Side-chain choices in an antibody Fv against a RelE/ParE family protein

The starting design was an antibody Fv modelled against an Actinobacillus plasmid stabilization system protein of the RelE/ParE family. Both antibody chains gathered around a loop between helical segments of the target, while the heavy chain also reached a basic patch. No experimental measurements were used; all structures and binding effects are computational predictions.

Target sequence: MLPKTIIYTPQAQRNLIEIAHNIVDFAGLESAIKVIGYIRKSVNLLAEFPEMGVQGIVKGTREIYPRRYRVVYKETEQNIIIITIMHGKRLYPR

Starting design: VH: EVQLVQSGAEVKKPGSSVKVSCKASGGFISDDIYSWVRQAPGQGLEWMGGIFPIFDTTNYAQKFQGRVTITADESTSTAYMELSSLRSEDTAVYYCARRDLSLGYEASWGQGTLVTVSS VL: NFMLTQPHSVSESPGKTVTISCTRSSGSITSSYVYWYQQRPGSAPTTVIYRYTQRPSGVPDRFSGSIDSSSNSASLTISGLKTEDEADYYCQSADVTRGLLVFGGGTKLTVL

Here is the predicted structure of the unmutated complex.
């Protein structure tokens, strides 16, 4: 089966930037790069294993929890769409 | 809400070391970044260093490089700061602070630990 | 790296407005966010402004933050001053490349 294409929504892209900023101000750029890299690496696995996440709180979505970050995604015929990314302690879906 | 409880006040002799603990309750220590900030009597806040426990990454202010060691123990949810080769000017209140990575700011500060260095 | 300079003290009457400056000595104030802390006598600090302008939950909206690139500074503004606002105030920023935090020298606010 062909790997699906990973697509980050504008919201998910902004979420990654916010996560990086929350780390860099207190632990430096290297630490921020490590966290973002781990999240993206875990997301990349969804291209081959789209059902590896648990069923999401929002109907039609799935979730994975790299390093306690919640990644909410959905699968389409050709794509994996990364909808939102947040620290697991944050209230969701609100 | 995560609360930070620090170890009790200490009186130390010059040349010795002190290790202050900061226990986090209501969360995992690896979720966040922990800083140590001290305040000498009548003085301002002085950042000593911090730790990001998930990667065991530490950063230290240049002034304390070589004398300070910051660690975290995930099993006990406790961060530690050890300062060696103590001098009288190290007399201060030592605070731990937790940067809540979900909020993006220092959401918790410990109550402070007075360390007095006298002969 | 850089220093953050604050006035040593400021004072103002209840109900009035005070502004506390925080000037960065080298590099741009826009290079990393500025945070503001309040410390009442005998207490640990608490965050009153984060990311230049934002308020934590529970902080009154009479606390506000701003920046001015032309003077290379950030400011904390407290309107409608109350006697309980009497405290020391610190700004804080970072050398984000090295992961080093920098505090300003602190400002004692007196409410007369």
């Amino acid at each position: 089966m062909l790997p699906k294409t990973i697509i980050y929504t504008p919201q998910a892209q902004r979420n990654l930037i916010e996560i990086a900023h929350n780390i860099v101000d207190f632990a430096g750029l290297e630490s921020a790069i490590k966290v973002i890299g781990y999240i993206r690496k875990s997301v990349n696995l969804l291209a081959e294993f789209p059902e590896m996440g648990v069923q999401g709180i929002v109907k039609g979505t799935r979730e994975i929890y790299p390093r306690r970050y919640r990644v909410v995604y959905k699968e389409t015929e050709q794509n994996i769409i990364i909808i939102t990314i947040m620290h697991g302690k944050r209230l969701y879906p609100r | 809400e995560v609360q930070l409880v620090q170890s009790g006040a200490e009186v130390k002799k010059p040349g010795s070391s002190v290790k202050v603990s900061c226990k986090a309750s209501g969360g995992f220590i690896s979720d966040d970044i922990y800083s140590w900030v001290r305040q000498a009597p009548g003085q301002g806040l002085e950042w000593m260093g911090g730790i990001f426990p998930i990667f065991d990454t530490t950063n230290y202010a240049q002034k304390f490089q070589g004398r300070v060691t910051i660690t975290a123990d995930e099993s006990t949810s406790t961060a530690y700061m050890e300062l060696s080769s103590l001098r009288s000017e190290d007399t201060a209140v030592y605070y731990c602070a937790r940067r809540d990575l979900s909020l993006g700011y220092e959401a918790s500060w410990g109550q402070g630990t007075l360390v007095t260095v006298s002969s | 790296n850089f220093m953050l300079t604050q006035p040593h003290s400021v004072s103002e009457s209840p109900g009035k407005t005070v502004t506390i400056s925080c000037t960065r000595s080298s590099g741009s104030i826009t290079s990393s966010y500025v945070y503001w802390y309040q410390q009442r006598p005998g207490s640990a600090p608490t965050t009153v402004i984060y990311r230049y302008t934002q308020r934590p939950s529970g902080v009154p909206d009479r606390f506000s933050g701003s920046i001015d690139s032309s003077s290379n500074s950030a400011s904390l503004t407290i309107s409608g001053l109350k006697t309980e606002d009497e405290a020391d105030y610190y700004c804080q920023s970072a050398d984000v490349t090295r992961g080093l935090l920098v505090f300003g020298g602190g400002t004692k606010l007196t409410v007369l």

Binder residues are marked HC (heavy chain) or LC (light chain), and numbering is sequential along each chain. Target Phe26 lay among HC Ile33, HC Arg99, HC Glu106, LC Tyr35 and LC Leu101, while HC Phe52 and HC Phe55 covered the adjoining helical surface. At the basic patch, HC Asp31 paired with target Arg68, and HC Asp32 and HC Asp100 with target Lys89. Each candidate was compared with the template, meaning the best design up to that point.

1. The first candidate carried HC Ser102Glu; relative to the template, predicted binding deteriorated. The CDR-H3 serine had rested against target His87, Lys89 and Arg90, but glutamate could not be placed with confidence. An acid might seem suited to these basic neighbours, so its greater size may have been the obstacle.

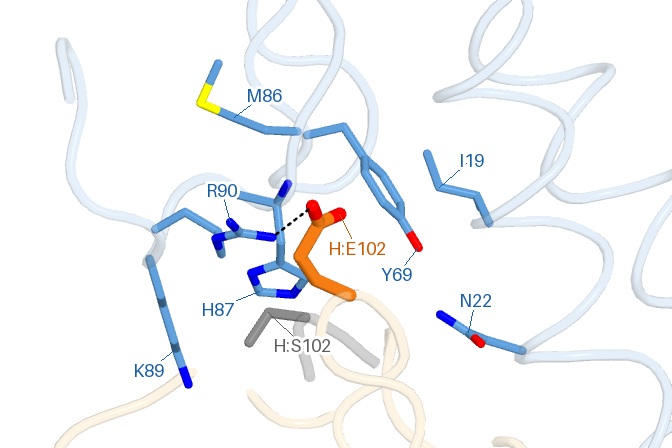
HC Ser102Glu is shown near target His87, Lys89 and Arg90, with the old side chain gray, the new one orange and target residues blue. These views use one predicted model apiece and draw its polar contacts as dashes; only those that persist from model to model count as bonds in the text.

2. HC Thr57Asp strengthened the modelled association with the target. Threonine in CDR-H2 had only grazed target Ser31 and Lys34, whereas aspartate formed a hydrogen bond to the first and a salt bridge to the second. Better polar pairing with this helix probably explained the gain, and the mutation entered the template.

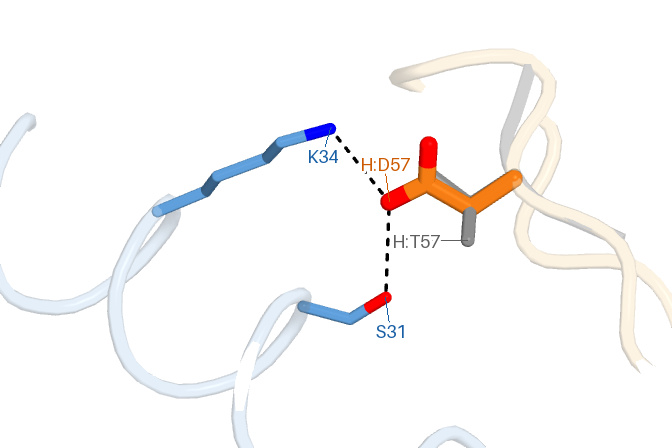
HC Thr57Asp is shown with target Ser31 and Lys34.

3. With LC Leu101Phe, the predicted hold on the target loosened. The CDR-L3 leucine had touched target Phe26, and its replacement had no reliably modelled position. The space beside the target's ring may have been too confined for a second one.

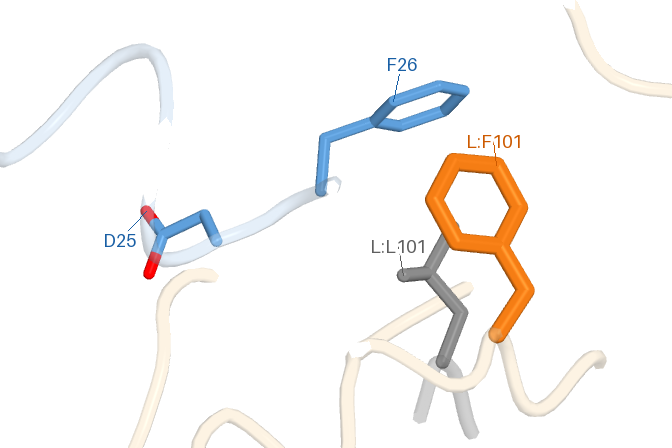
LC Leu101Phe is shown beside target Asp25 and Phe26.

4. In this binder, HC Phe52Tyr did not appreciably alter computed binding. Either ring at this CDR-H2 position covered target Ile23, Ala27, Ser31 and Val35. The added hydroxyl appeared to be tolerated without benefit, and phenylalanine stayed.

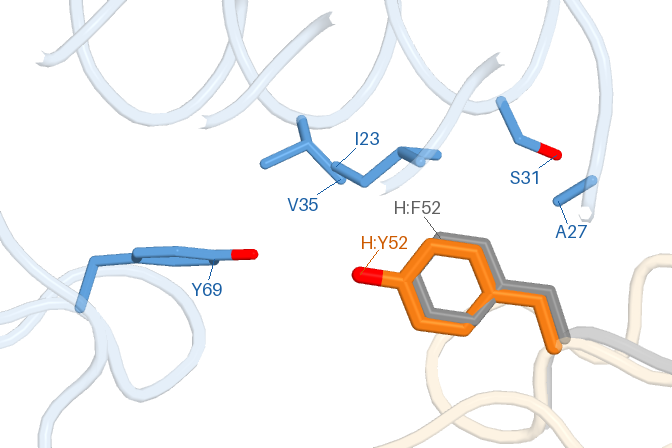
HC Phe52Tyr is shown among target Ile23, Ala27, Ser31 and Val35.

5. The HC Phe52Ile variant, set against the template, was predicted to be a weaker binder. Of the ring's partners, isoleucine reached only target Ala27. The salt bridges from HC Asp31 and HC Asp32 also disappeared, although new contacts arose, including HC Ile29 against target Lys89. A broad aromatic face apparently spanned this surface as a branched aliphatic group could not.

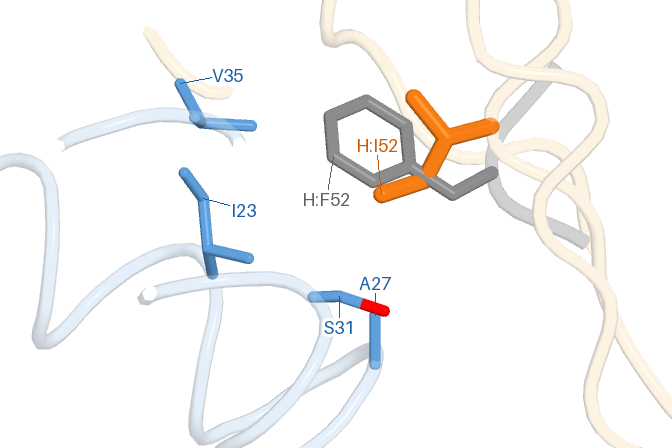
HC Phe52Ile is shown with target Ile23, Ala27, Ser31 and Val35.

6. The next candidate carried LC Val96Leu, and predicted binding declined. In CDR-L3, leucine preserved both the contact with target Val24 and the backbone hydrogen bond to target Leu29, and also reached target Asp25. Elsewhere, HC Arg99 stopped packing against target Asn22. These small shifts did not clearly explain the decline.

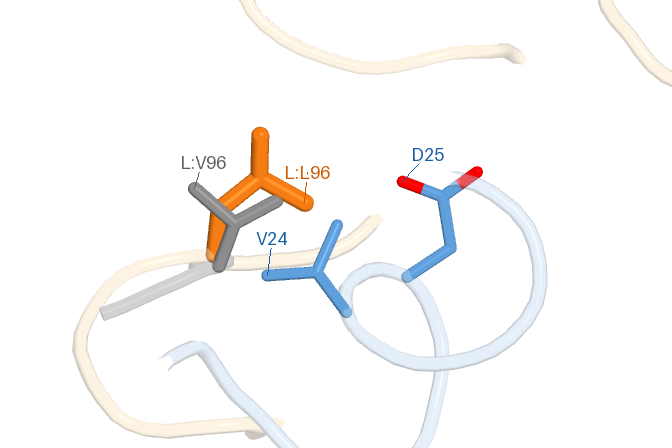
LC Val96Leu is shown beside target Val24 and Asp25.

7. LC Tyr35Leu weakened the modelled association. The CDR-L1 tyrosine had hydrogen-bonded to target Asp25 and leaned on target Phe26; leucine, shorter and without a hydroxyl, made no lasting contact. HC Ile33 and HC Phe52 also lost touch with target Ile23, and HC Arg99 lost its hydrogen bond to target Asn22, suggesting that the tyrosine helped seat both chains.

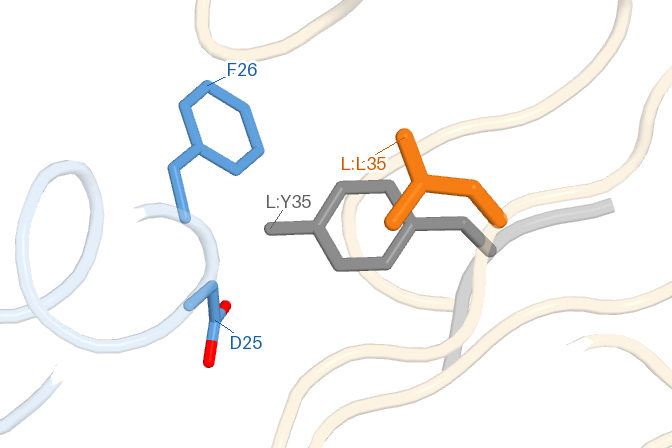
LC Tyr35Leu is shown with target Asp25 and Phe26.

8. With HC Asp57His, the predicted hold loosened greatly. Aspartate had engaged target Ser31 and Lys34, whereas the placement of histidine was uncertain. A bulky imidazole plausibly could not reproduce the hydrogen-bond geometry of the compact side chain.

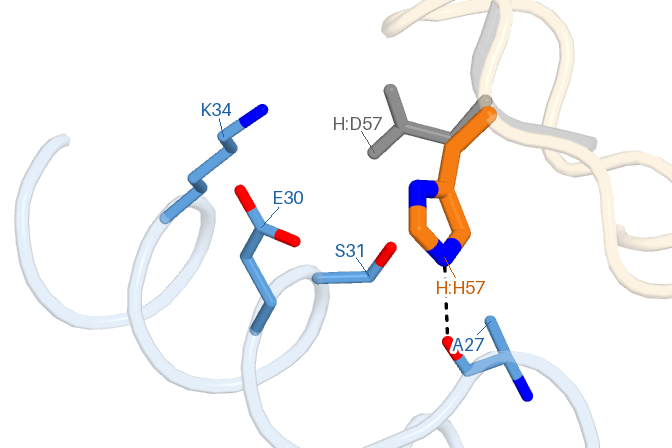
HC Asp57His is shown near target Ala27, Glu30, Ser31 and Lys34.

9. In this binder, LC Leu101Val boosted computed binding. Valine touched target Phe26 just as leucine had, so the contacts alone gave no explanation. Together with the phenylalanine result, the gain suggested that a smaller side chain fitted this position more comfortably. Valine was carried forward.

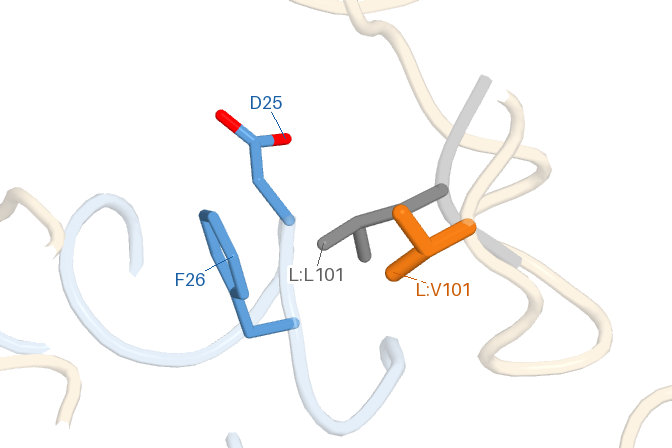
LC Leu101Val is shown beside target Asp25 and Phe26.

10. The HC Phe55Leu variant was predicted to be a stronger binder and became the template. In CDR-H2, leucine retained contact with target Lys34 and Val35 and exchanged target Arg67 for Ser31. HC Ile54 now met target Arg68 and HC Leu101 packed against target Asn22, while HC Ser30 lost a hydrogen bond to target Arg68. The smaller hydrophobe may have let the loop settle better against the helix.

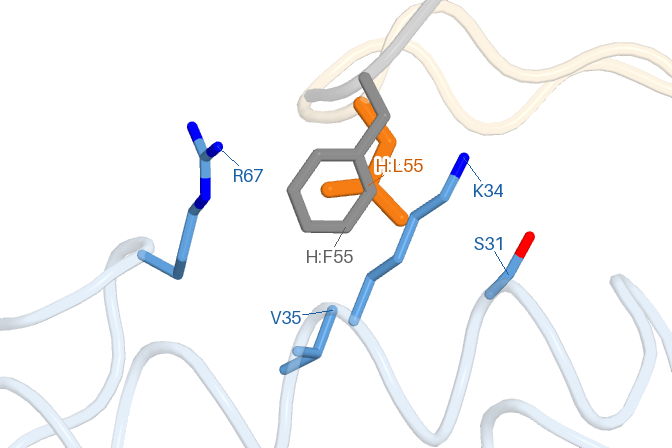
HC Phe55Leu is shown among target Ser31, Lys34, Val35 and Arg67.

11. For the candidate bearing HC Glu106Val, predicted binding persisted essentially unchanged. Both side chains touched target Phe26 from CDR-H3, which implied that the negative charge mattered little there. The template kept glutamate.

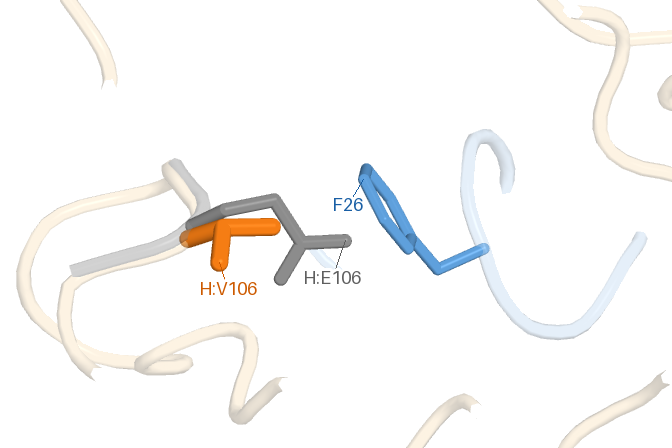
HC Glu106Val is shown with target Phe26.

12. HC Ser102Gly left the modelled association much as it was. Serine had lain against target His87 and Lys89, which glycine only brushed. Those side-chain contacts therefore seemed to contribute little, and the mutation was not adopted.

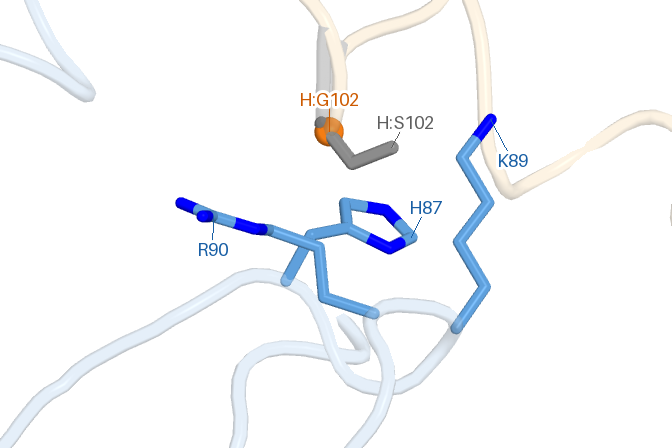
HC Ser102Gly is shown near target His87, Lys89 and Arg90.

13. With HC Arg99Val, the predicted hold tightened. Valine in CDR-H3 kept arginine's contact with target Phe26 but gave up those with target Asn22, including a hydrogen bond to its backbone. HC Ile54 gained a backbone hydrogen bond to target Arg67, while HC Leu101 and LC Val101 ceased packing against target Asn22 and Phe26, respectively. A compact nonpolar group probably suited the aromatic ring's surroundings better than a long, charged one. The mutation joined the template.

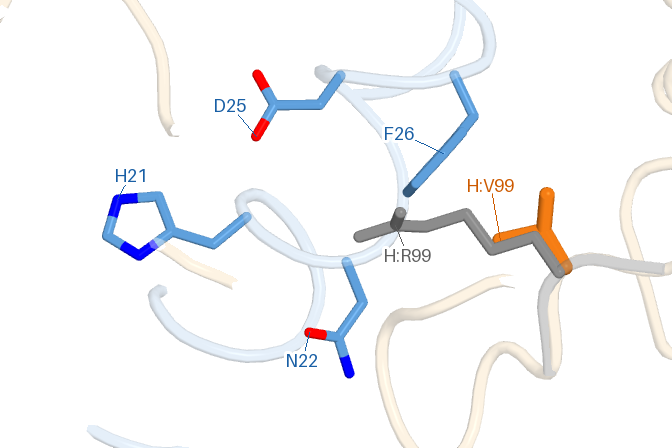
HC Arg99Val is shown with target His21, Asn22, Asp25 and Phe26.

14. In this binder, HC Asp57Asn made no clear difference to computed binding. The amide retained the hydrogen bond to target Ser31 but lost the packing and salt bridge with target Lys34. Shape and hydrogen bonding thus appeared more important than charge. Aspartate remained.

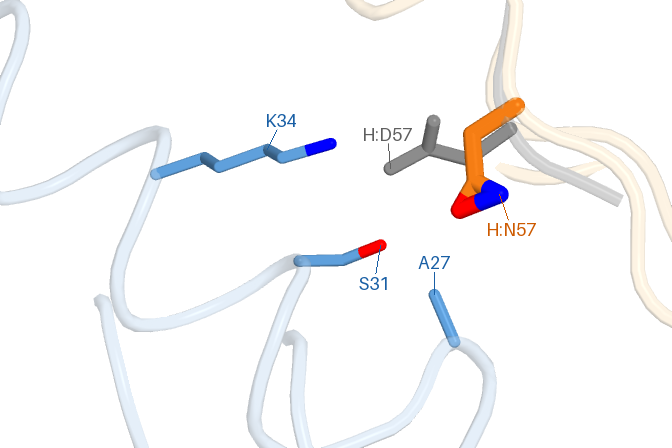
HC Asp57Asn is shown near target Ala27, Ser31 and Lys34.

15. The HC Phe52Ile variant, made again on the updated template, was predicted to be a far weaker binder. Isoleucine again kept target Ala27 while losing target Ile23, Ser31 and Val35, and HC Ile54 parted from target Arg68. The intervening mutations had evidently not relieved the need for a ring.

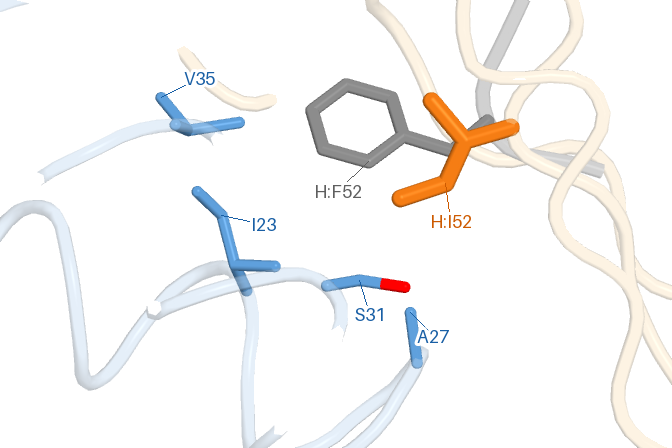
HC Phe52Ile is shown among target Ile23, Ala27, Ser31 and Val35.

16. The next candidate carried LC Tyr33Ser; predicted binding stayed about level. The CDR-L1 tyrosine had contacted target His21 and Asp25, hydrogen-bonding to the histidine. Serine bonded to the aspartate instead, and LC Arg51 took up the histidine, perhaps in compensation. HC Ile54 lost its backbone bond to target Arg67. Tyrosine was retained.

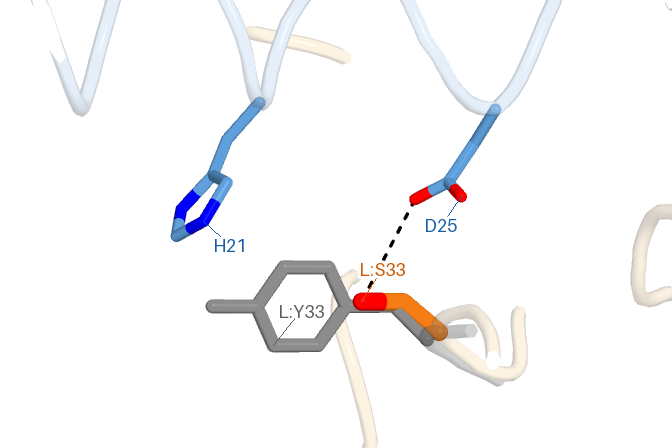
LC Tyr33Ser is shown with target His21 and Asp25.

17. HC Ser30Tyr did not noticeably change the modelled association. Serine and tyrosine alike only skimmed target Arg68, so this CDR-H1 position probably lay too near the rim for added bulk to matter. Serine stayed.

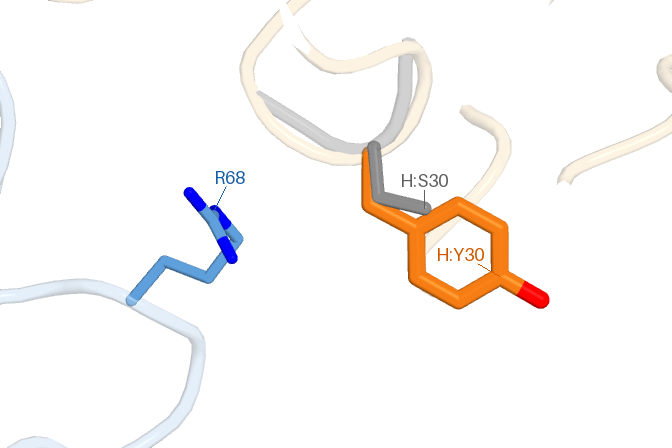
HC Ser30Tyr is shown beside target Arg68.

18. With HC Val99Ile, the predicted hold was about the same. Isoleucine met target Phe26 as valine had, although the backbone bond from HC Ile54 to target Arg67 was lost. Either branched hydrophobe seemed adequate, and valine was kept.

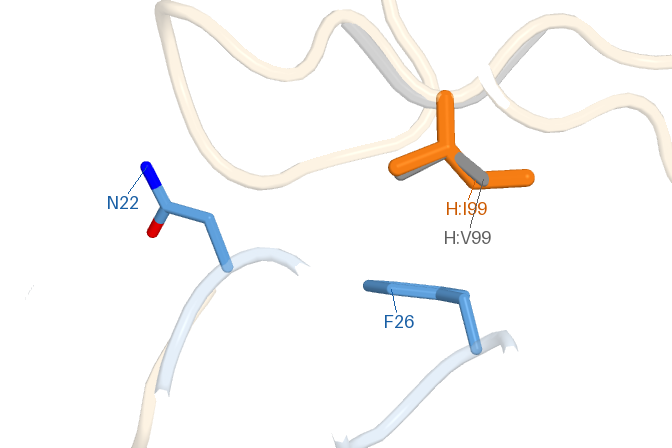
HC Val99Ile is shown with target Asn22 and Phe26.

The best design overall was candidate 13, which combined HC Phe55Leu, HC Thr57Asp, HC Arg99Val and LC Leu101Val. It was predicted to bind far better than the starting design, and its interface was modelled with confidence.

Final design: VH: EVQLVQSGAEVKKPGSSVKVSCKASGGFISDDIYSWVRQAPGQGLEWMGGIFPILDDTNYAQKFQGRVTITADESTSTAYMELSSLRSEDTAVYYCARVDLSLGYEASWGQGTLVTVSS VL: NFMLTQPHSVSESPGKTVTISCTRSSGSITSSYVYWYQQRPGSAPTTVIYRYTQRPSGVPDRFSGSIDSSSNSASLTISGLKTEDEADYYCQSADVTRGLVVFGGGTKLTVL

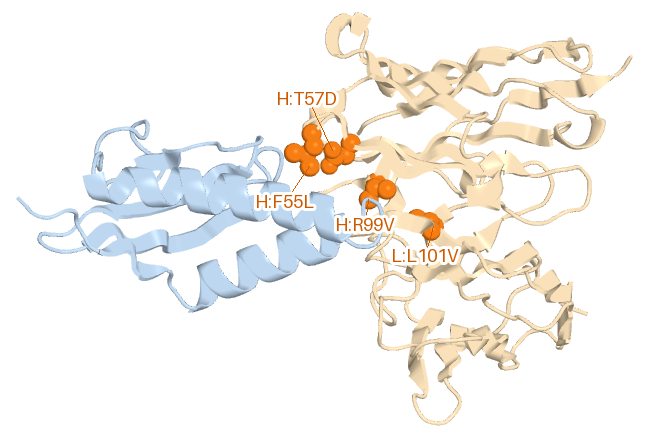
The final complex is shown with the target pale blue, the binder pale orange and the side chains that differ from the start as orange spheres.

Against this target, the predictions favored nonpolar packing around target Phe26, with valine or isoleucine at HC 99 and a small hydrophobe nearby at LC 101. They favored tyrosine at LC 35, where it could both touch that ring and hydrogen-bond to target Asp25. On the helical surface, they preferred an aromatic ring at HC 52, leucine over phenylalanine at HC 55, and aspartate or asparagine at HC 57 to meet target Ser31. The aspartates at HC 31, 32 and 100 paired with target Arg68 and Lys89 in the final model, though their contribution was never tested by mutation.

HC 30, HC 106 and LC 33 each tolerated the replacement tried. The changes to avoid, by these predictions, were replacing the ring at HC 52 or LC 35 with an aliphatic side chain, and introducing bulkier residues where compact ones served: histidine at HC 57, glutamate at HC 102, leucine at LC 96 and phenylalanine at LC 101.